# Substitutions in a minibinder against a nitrite reductase subunit

The target is the small subunit of assimilatory nitrite reductase [NAD(P)H] from Pseudomonadota.

Target sequence: MSTSHWTPVCTQSEIPALGARRVRRPDGVDIALFRTASDRIYALLDRCPHKGGPLSQGIVFGESVACPLHNWTIRLDDGRAQAPDEGCTPAFAVKVEGEQVYLRSDQLHASITEMHAAHCDGAACASAD

Starting binder sequence: SLEALLEALLRGEITFEQFLEALRRMLRRVRSDEEYARYFRIMRKGFARMYYGMDPEELSEEQWMDIMRDMREFYREVERERAAQQ

This is the structural model for those sequences.
Amino acid sequence: MSTSHWTPVCTQSEIPALGARRVRRPDGVDIALFRTASDRIYALLDRCPHKGGPLSQGIVFGESVACPLHNWTIRLDDGRAQAPDEGCTPAFAVKVEGEQVYLRSDQLHASITEMHAAHCDGAACASAD
Amino acid sequence: SLEALLEALLRGEITFEQFLEALRRMLRRVRSDEEYARYFRIMRKGFARMYYGMDPEELSEEQWMDIMRDMREFYREVERERAAQQ
């Protein structure tokens, strides 16, 4: 049995415009899939780099999301906080073919530590306070 | 200006409803993430003061989630109106 490179996770229509849908991970913190007003799809770990706020419950605006706990602005394309805020949360590769949304299978199953090191090297990550 | 609008609200010269209506008109013209972020910073000050009599830095996490929920719905209404007018 070969491992798929891309895992189908939902359809584009299942992600609310200016909103998010969560994809469960077996190892804890979920992935948030965001849909912008221009129908771009992005994926971030559902954990703000500040205090771990659930980004999926934030305000999606432009190509960013405002964390619901303290209004930190996080860029959707790379998971980095916009100045003057700091930090980074892992971003996940997304592929959309027709209506089908995919995540890279290796990233979906990677540990949070591996994802942070790969995508946010040198940036602070949120602790689970 | 956006700062003048907030000051008018805080001095009681306009109602919260008037504050939001002015913001609604201004938000329709915003085109950059940086401008949106600036508007959200002003909005949170208005909401925190009107809901709780506090500056945002004084709010509990539950109070933050409360105002951010209402800010989110307000913003989504603005975007729905913008889309309907195009």

Nothing here is measured in an assay: all structures and effects on binding are computed predictions.

## Variant 1: Phe40Ile + Arg76Tyr

Put simply, Phe40Ile + Arg76Tyr is predicted to make the starting binder stick less tightly. On binder helix 3, Ile40 keeps the phenylalanine's contacts with target Ile59 and Phe61 and adds Ala66. On helix 4, Tyr76 rests against target Leu18, whereas arginine hydrogen-bonds to its backbone. Losing that bond may outweigh a new one from binder Arg44 to the target Leu69 backbone, but either substitution could be responsible. The starting design remains the running best.

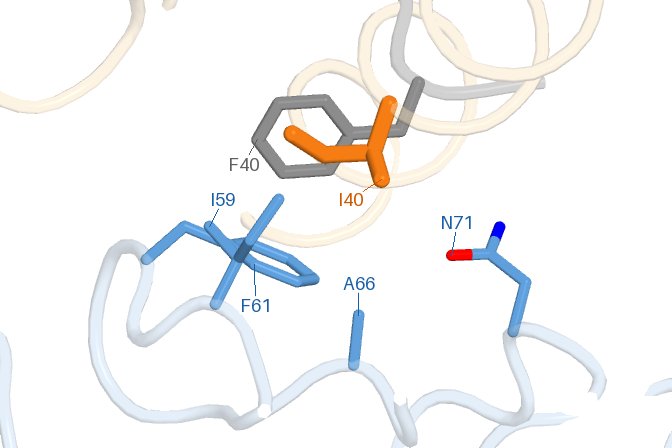
Phe40Ile, with the old side chain in gray, the new one in orange, and target Ile59, Phe61, Ala66 and Asn71 in blue. Dashes in these pictures mark polar contacts in a single prediction; the discussion ignores those that don't recur across predictions.

## Variant 2: Met65Gln

The predicted interface for Met65Gln is likely about as good as that of the running best. Methionine lies against target Pro68 and Leu69, while the polar glutamine hydrogen-bonds to target Gln57 instead. Other contacts shift: binder Ala37 and Arg44 gain hydrogen bonds, and binder Asp33 loses one. Gains and losses appear to cancel, and Met65 stays.

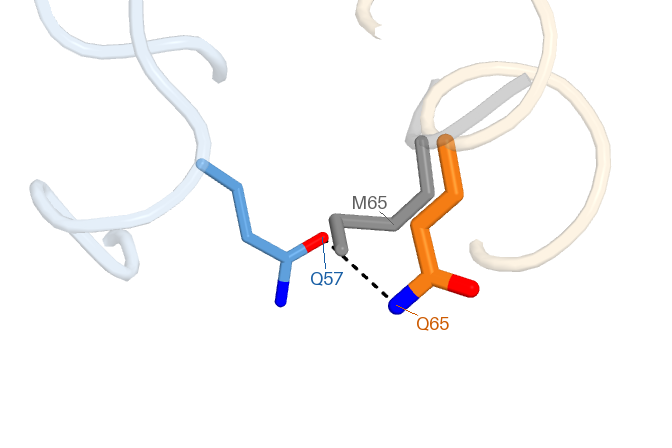
Met65Gln beside target Gln57, with the old binder laid onto the new pose.

## Variant 3: Asp33Glu + Arg72Gln

With Asp33Glu + Arg72Gln in place, the modelled binder plausibly binds worse than the running best. Binder Asp33 hydrogen-bonds to target Ser64 and the Glu63 backbone, while binder Arg72 bonds to the target Gln57 backbone and leans on Ile59. Lengthening one side chain and shortening the other could spoil these bonds, but the variant's placement is too uncertain to tell. Neither substitution is kept.

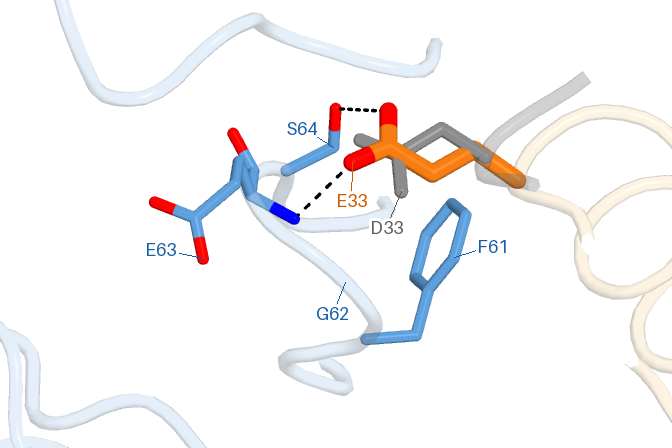
Asp33Glu with target Phe61, Gly62, Glu63 and Ser64.

## Variant 4: Phe40Ala + Glu79Phe

Carrying Phe40Ala + Glu79Phe, the binder forms a predicted interaction weaker than that of the running best. Before the change, binder Phe40 covers target Ile59 and Phe61, and binder Glu79 touches target Leu18. The new contacts cannot be read reliably. Alanine probably leaves the hydrophobic pair poorly covered, though its effect is not separated from that of Phe79. Both are dropped.

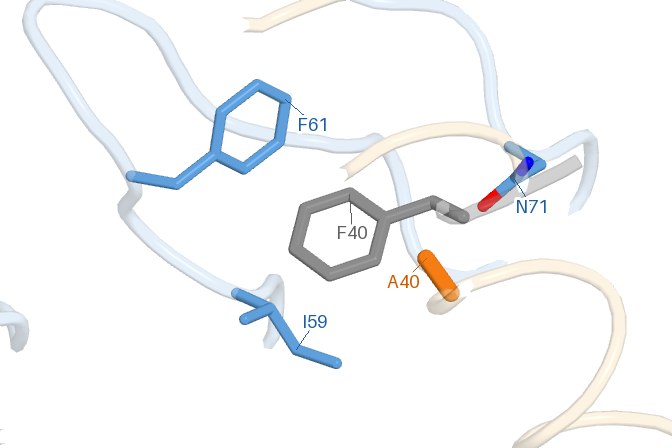
Phe40Ala with target Ile59, Phe61 and Asn71.

## Variant 5: Arg76Gln

Arg76Gln is expected to make this binder stick to the target far more tightly. Glutamine hydrogen-bonds to the backbone of target Leu18, just as arginine does, so the contacts alone do not explain the gain. One possibility is that a shorter, neutral side chain makes the bond while giving up less freedom of movement. This variant becomes the running best.

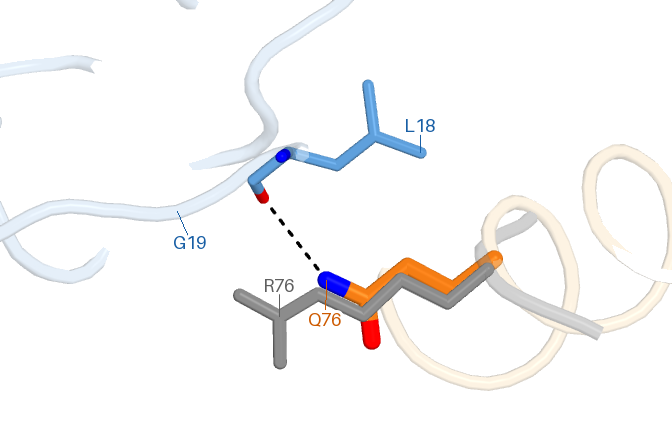
Arg76Gln beside target Leu18 and Gly19.

## Variant 6: Met68Trp

The computed interface for Met68Trp is likely far worse than that of the running best. Binder Met68 sits among target Ile59, Pro68 and Asn71. Tryptophan gives up Asn71, adds target Gly58, Ala66 and Cys67, and hydrogen-bonds to the Gln57 backbone. Meanwhile, binder Arg44 no longer rests on target Asn71, nor binder Glu61 on target Leu69. The bulky ring may make its extra contacts at its neighbors' expense, and it is not kept.

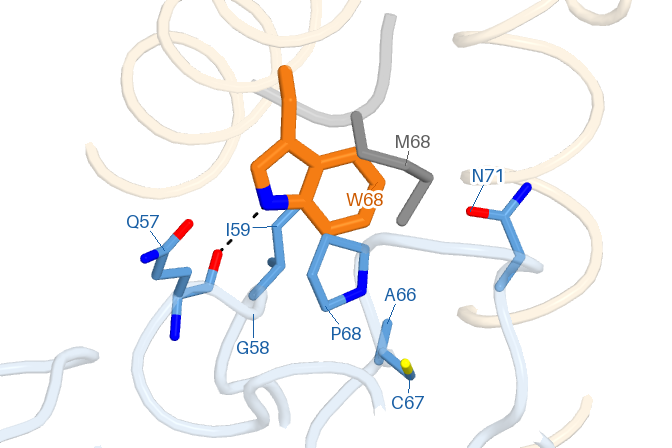
Met68Trp among target Gln57, Gly58, Ile59, Ala66, Cys67, Pro68 and Asn71.

## Variant 7: Asp33Tyr

With Asp33Tyr in place, the prediction is that the binder binds far worse. The small aspartate fits against target Gly62 and accepts hydrogen bonds from Ser64 and the Glu63 backbone. No dependable binding arrangement emerges for tyrosine, but a large aromatic ring is unlikely to reproduce that compact polar fit. Binder Asp33 stays.

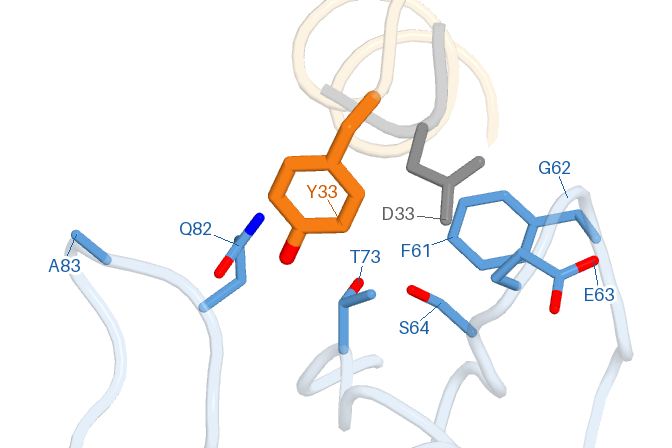
Asp33Tyr with target Phe61, Gly62, Glu63, Ser64 and nearby residues.

## Variant 8: Trp64Arg + Tyr75Leu

Carrying Trp64Arg + Tyr75Leu, the binder forms a modelled interaction much weaker than that of the running best. Binder Trp64 spans target Leu69, His70 and Asn71; arginine reaches only Leu69, adding a hydrogen bond to its backbone. Binder Tyr75 covers target Ile59 and Phe61; leucine reaches only Ile59. Reduced coverage may explain the loss despite some new packing elsewhere, though the two effects cannot be separated. Neither substitution goes forward.

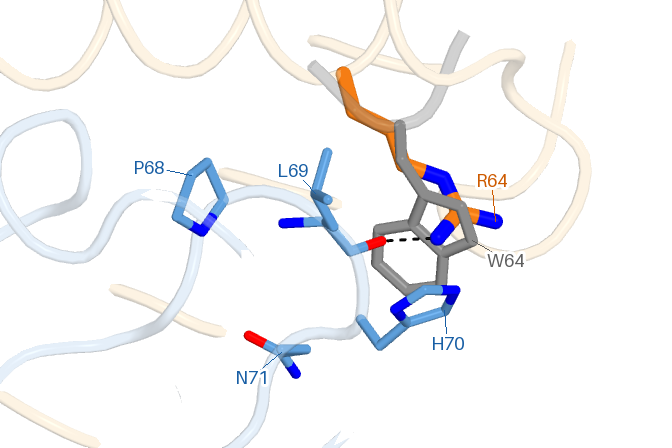
Trp64Arg with target Pro68, Leu69, His70 and Asn71.

## Variant 9: Arg41Met + Met65Leu

Put simply, Arg41Met + Met65Leu is predicted to make this binder stick far less tightly. Binder Arg41 only grazes target Asn71 and Pro84, whereas binder Met65 rests on target Pro68 and Leu69. Branched leucine might fit that loop poorly, or the arginine's charge might matter beyond direct contact. With no trustworthy placement of the variant, the cause stays open. Both are discarded.

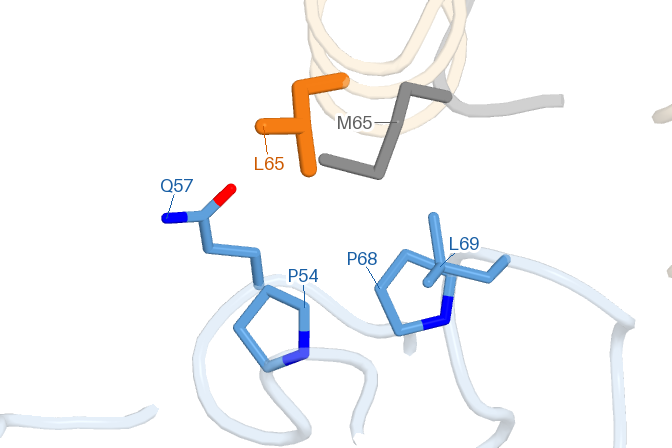
Met65Leu with target Pro54, Gln57, Pro68 and Leu69.

## Variant 10: Tyr36Ile

The predicted interface for Tyr36Ile is likely better than that of the running best. Both side chains reach from helix 3 to target Phe61, but their neighbors behave differently: binder Ala37 now also meets target Phe61, and binder Phe40 extends to target Ala66. The more compact isoleucine may let the helix settle closer to the target's strands. Ile36 joins Gln76 in the running best.

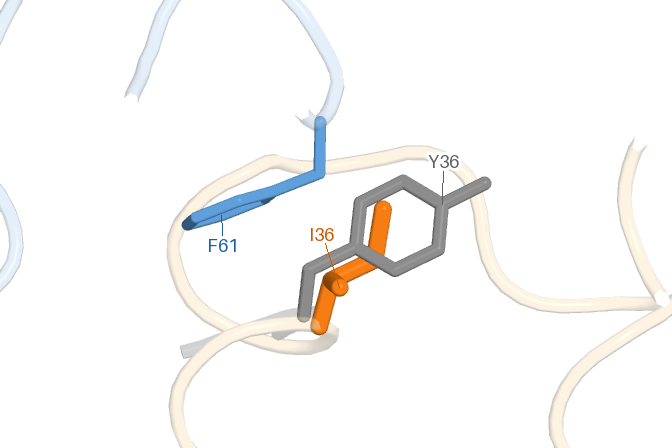
Tyr36Ile beside target Phe61.

## Variant 11: Ile36Leu

With Ile36Leu in place, the modelled binder plausibly binds the target far worse. Leucine still touches target Phe61, but binder Phe40 loses target Ala66 and binder Met65 loses target Leu69. Because leucine and isoleucine are isomers, the result points to shape: moving the branch one carbon outward may alter how the whole binder sits. Ile36 is retained.

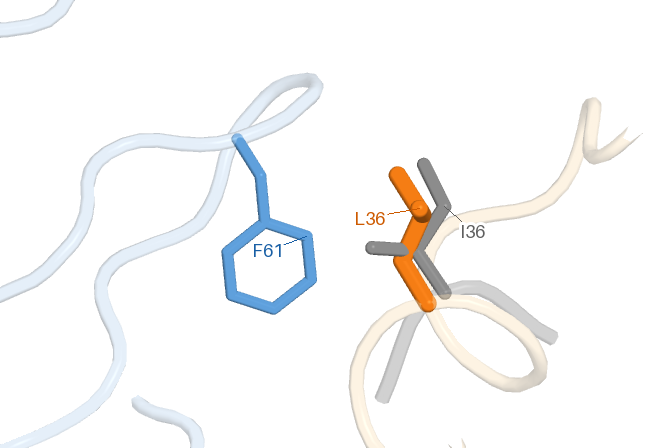
Ile36Leu beside target Phe61.

## Variant 12: Glu79Asp

Carrying Glu79Asp, the binder forms an interaction computed to be much weaker than that of the running best. Both acids touch target Leu18 from helix 4, so the contacts leave the drop unexplained. Aspartate is one methylene shorter and generally less favorable in a helix, either of which could contribute. Glu79 stays.

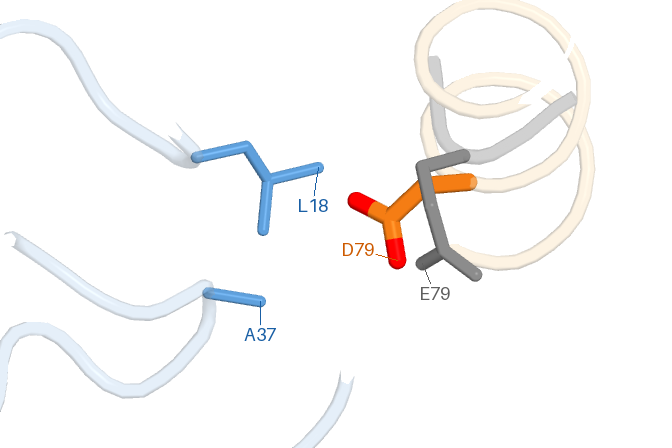
Glu79Asp with target Leu18 and target Ala37.

## Variant 13: Arg44Lys + Glu61Ala

Arg44Lys + Glu61Ala is expected to make this binder stick much less tightly. Lysine keeps the arginine's hydrogen bond to target Asn71 and adds bonds to the Pro68 and Leu69 backbone, but no longer lies against Asn71. Alanine loses the glutamate's contact with target Leu69. Binder Met65 also leaves that loop, and binder Asp33 loses its bond to target Ser64. The added hydrogen bonds apparently cannot repay these losses, and the pair is dropped.

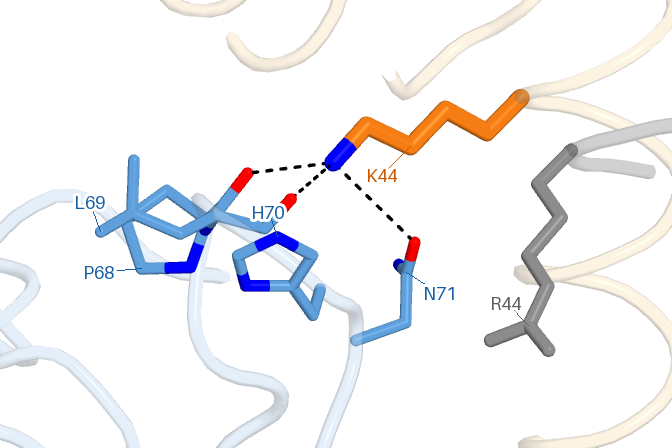
Arg44Lys with target Pro68, Leu69, His70 and Asn71.

## Variant 14: Ala37Phe + Arg41Leu

With Ala37Phe + Arg41Leu in place, the binder is predicted to bind far worse. Binder Phe37 keeps the alanine's contact with target Phe61 and adds Asn71, which binder position 41 only brushes before and after. Nearby, binder Asp33 loses its hydrogen bonds to target Glu63 and Ser64. The larger ring may prop helix 3 away from them, although Leu41 could share the blame. Neither is kept.

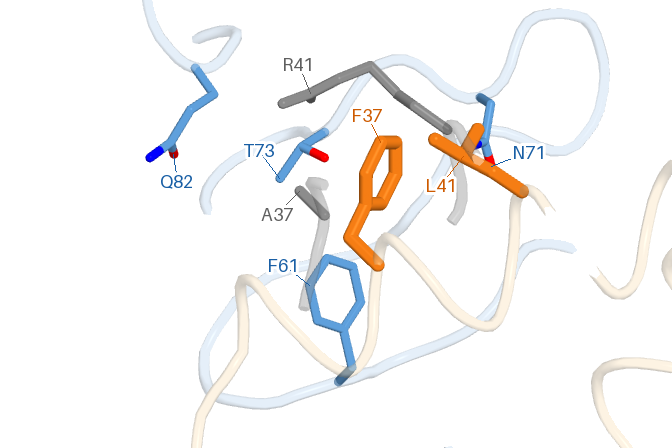
Ala37Phe + Arg41Leu with target Phe61, Asn71, Thr73 and Gln82.

## Variant 15: Phe40Val + Tyr75Thr

Carrying Phe40Val + Tyr75Thr, the binder forms a predicted interaction far weaker than that of the running best. Binder Phe40 and Tyr75 converge from separate helices on target Ile59 and Phe61, with Phe40 also reaching target Ala66. Where the replacements sit is uncertain, but valine and threonine together are probably too small to cover this hydrophobic patch. Both aromatic residues stay.

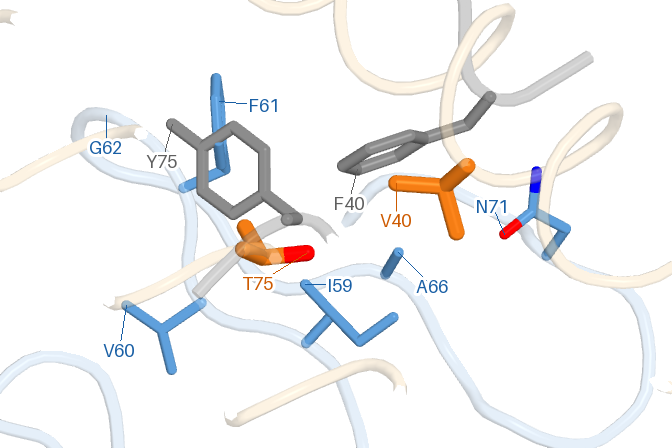
Phe40Val + Tyr75Thr with target Ile59, Val60, Phe61, Gly62, Ala66 and Asn71.

## Variant 16: Met71Ile

Put simply, Met71Ile is modelled to make this binder stick less tightly. Either side chain touches target Ile59 from helix 4, yet with isoleucine, binder Asp33 loses its hydrogen bond to target Ser64. The local contact offers no explanation; perhaps the stiffer, branched residue shifts the binder enough to disturb a bond on the other helix. Met71 is retained.

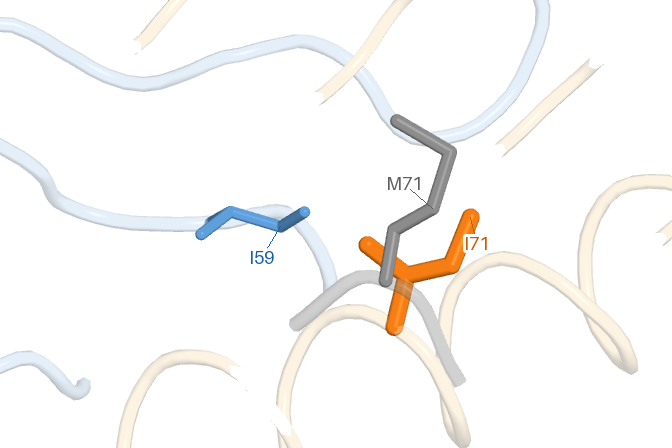
Met71Ile beside target Ile59.

## Variant 17: Trp64Ser + Met68Thr

The computed interface for Trp64Ser + Met68Thr is likely better than that of the running best. Binder Ser64 keeps target Leu69 but gives up the tryptophan's contacts with His70 and Asn71. Binder Thr68 keeps the methionine's contacts with target Ile59 and Pro68, trades Asn71 for Gly58, and hydrogen-bonds to the Pro68 backbone.

Further hydrogen bonds appear: from the binder Phe40 backbone to target Asn71, from binder Arg44 to the target Pro68 backbone, and from binder Arg72 to the target Gly58 backbone. Smaller side chains may let the helices approach these loops more closely. The credit belongs to the pair, and both enter the running best.

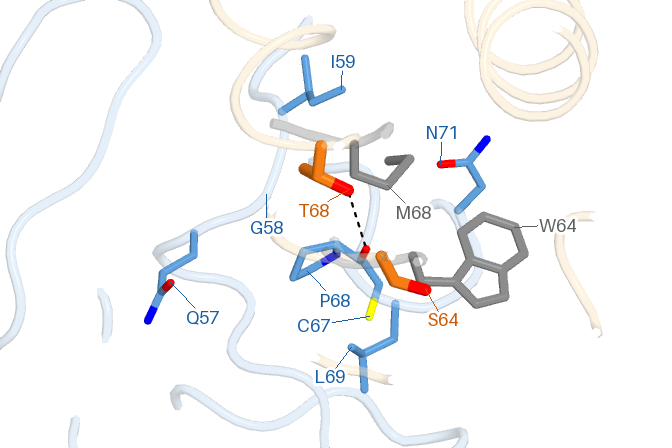
Trp64Ser + Met68Thr with target Gln57, Gly58, Ile59, Cys67, Pro68, Leu69 and Asn71.

## Variant 18: Glu61Asp

With Glu61Asp in place, the binder is expected to bind about as well as the running best. Aspartate keeps both the glutamate's charge and its contact with target Leu69, suggesting that this spot on helix 4 tolerates a shorter acid. Binder Glu61 stays.

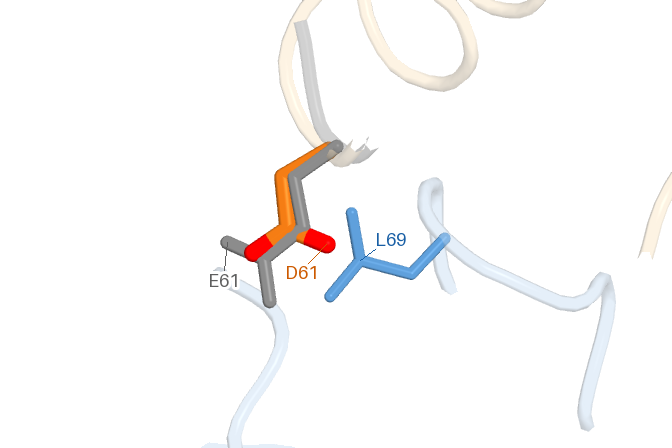
Glu61Asp beside target Leu69.

## What this target wants from a binder

The best design overall is variant 17, which carries Tyr36Ile + Trp64Ser + Met68Thr + Arg76Gln. It is predicted to bind far better than the starting design, and its interface is modelled with confidence.

Final binder sequence: SLEALLEALLRGEITFEQFLEALRRMLRRVRSDEEIARYFRIMRKGFARMYYGMDPEELSEEQSMDITRDMREFYQEVERERAAQQ

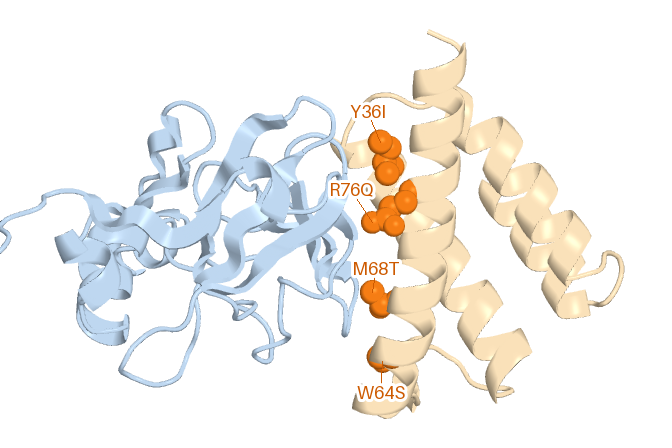
The final complex, with the target in pale blue, the binder in pale orange, and side chains that differ from the start as orange spheres.

The predictions favor a well-fitted hydrophobic cover over target Ile59 and Phe61. The binder supplies it with aromatic Phe40 and Tyr75, flexible Met71, small Ala37, and isoleucine rather than tyrosine or leucine at 36. Positions 37, 40 and 75 change only in paired substitutions, so their individual preferences are less certain.

Around that patch, the predictions favor hydrogen bonds, many to the target's backbone. Binder Asp33 engages target Glu63 and Ser64, binder Arg44 engages target Pro68 and Asn71, binder Arg72 engages target Gln57 and Gly58, and binder Gln76 engages target Leu18. Facing target Pro68 and Leu69, the favored binder has the small polar pair Ser64 and Thr68, supported by Met65 and either acid at 61. At binder position 79, glutamate is strongly preferred to aspartate.

The predictions disfavor bulky rings at binder positions 33 and 68, and shrinking both aromatic residues at 40 and 75. They also caution against judging a side chain by its own contacts alone: extra contacts at one position can accompany weaker predicted binding when other residues lose theirs.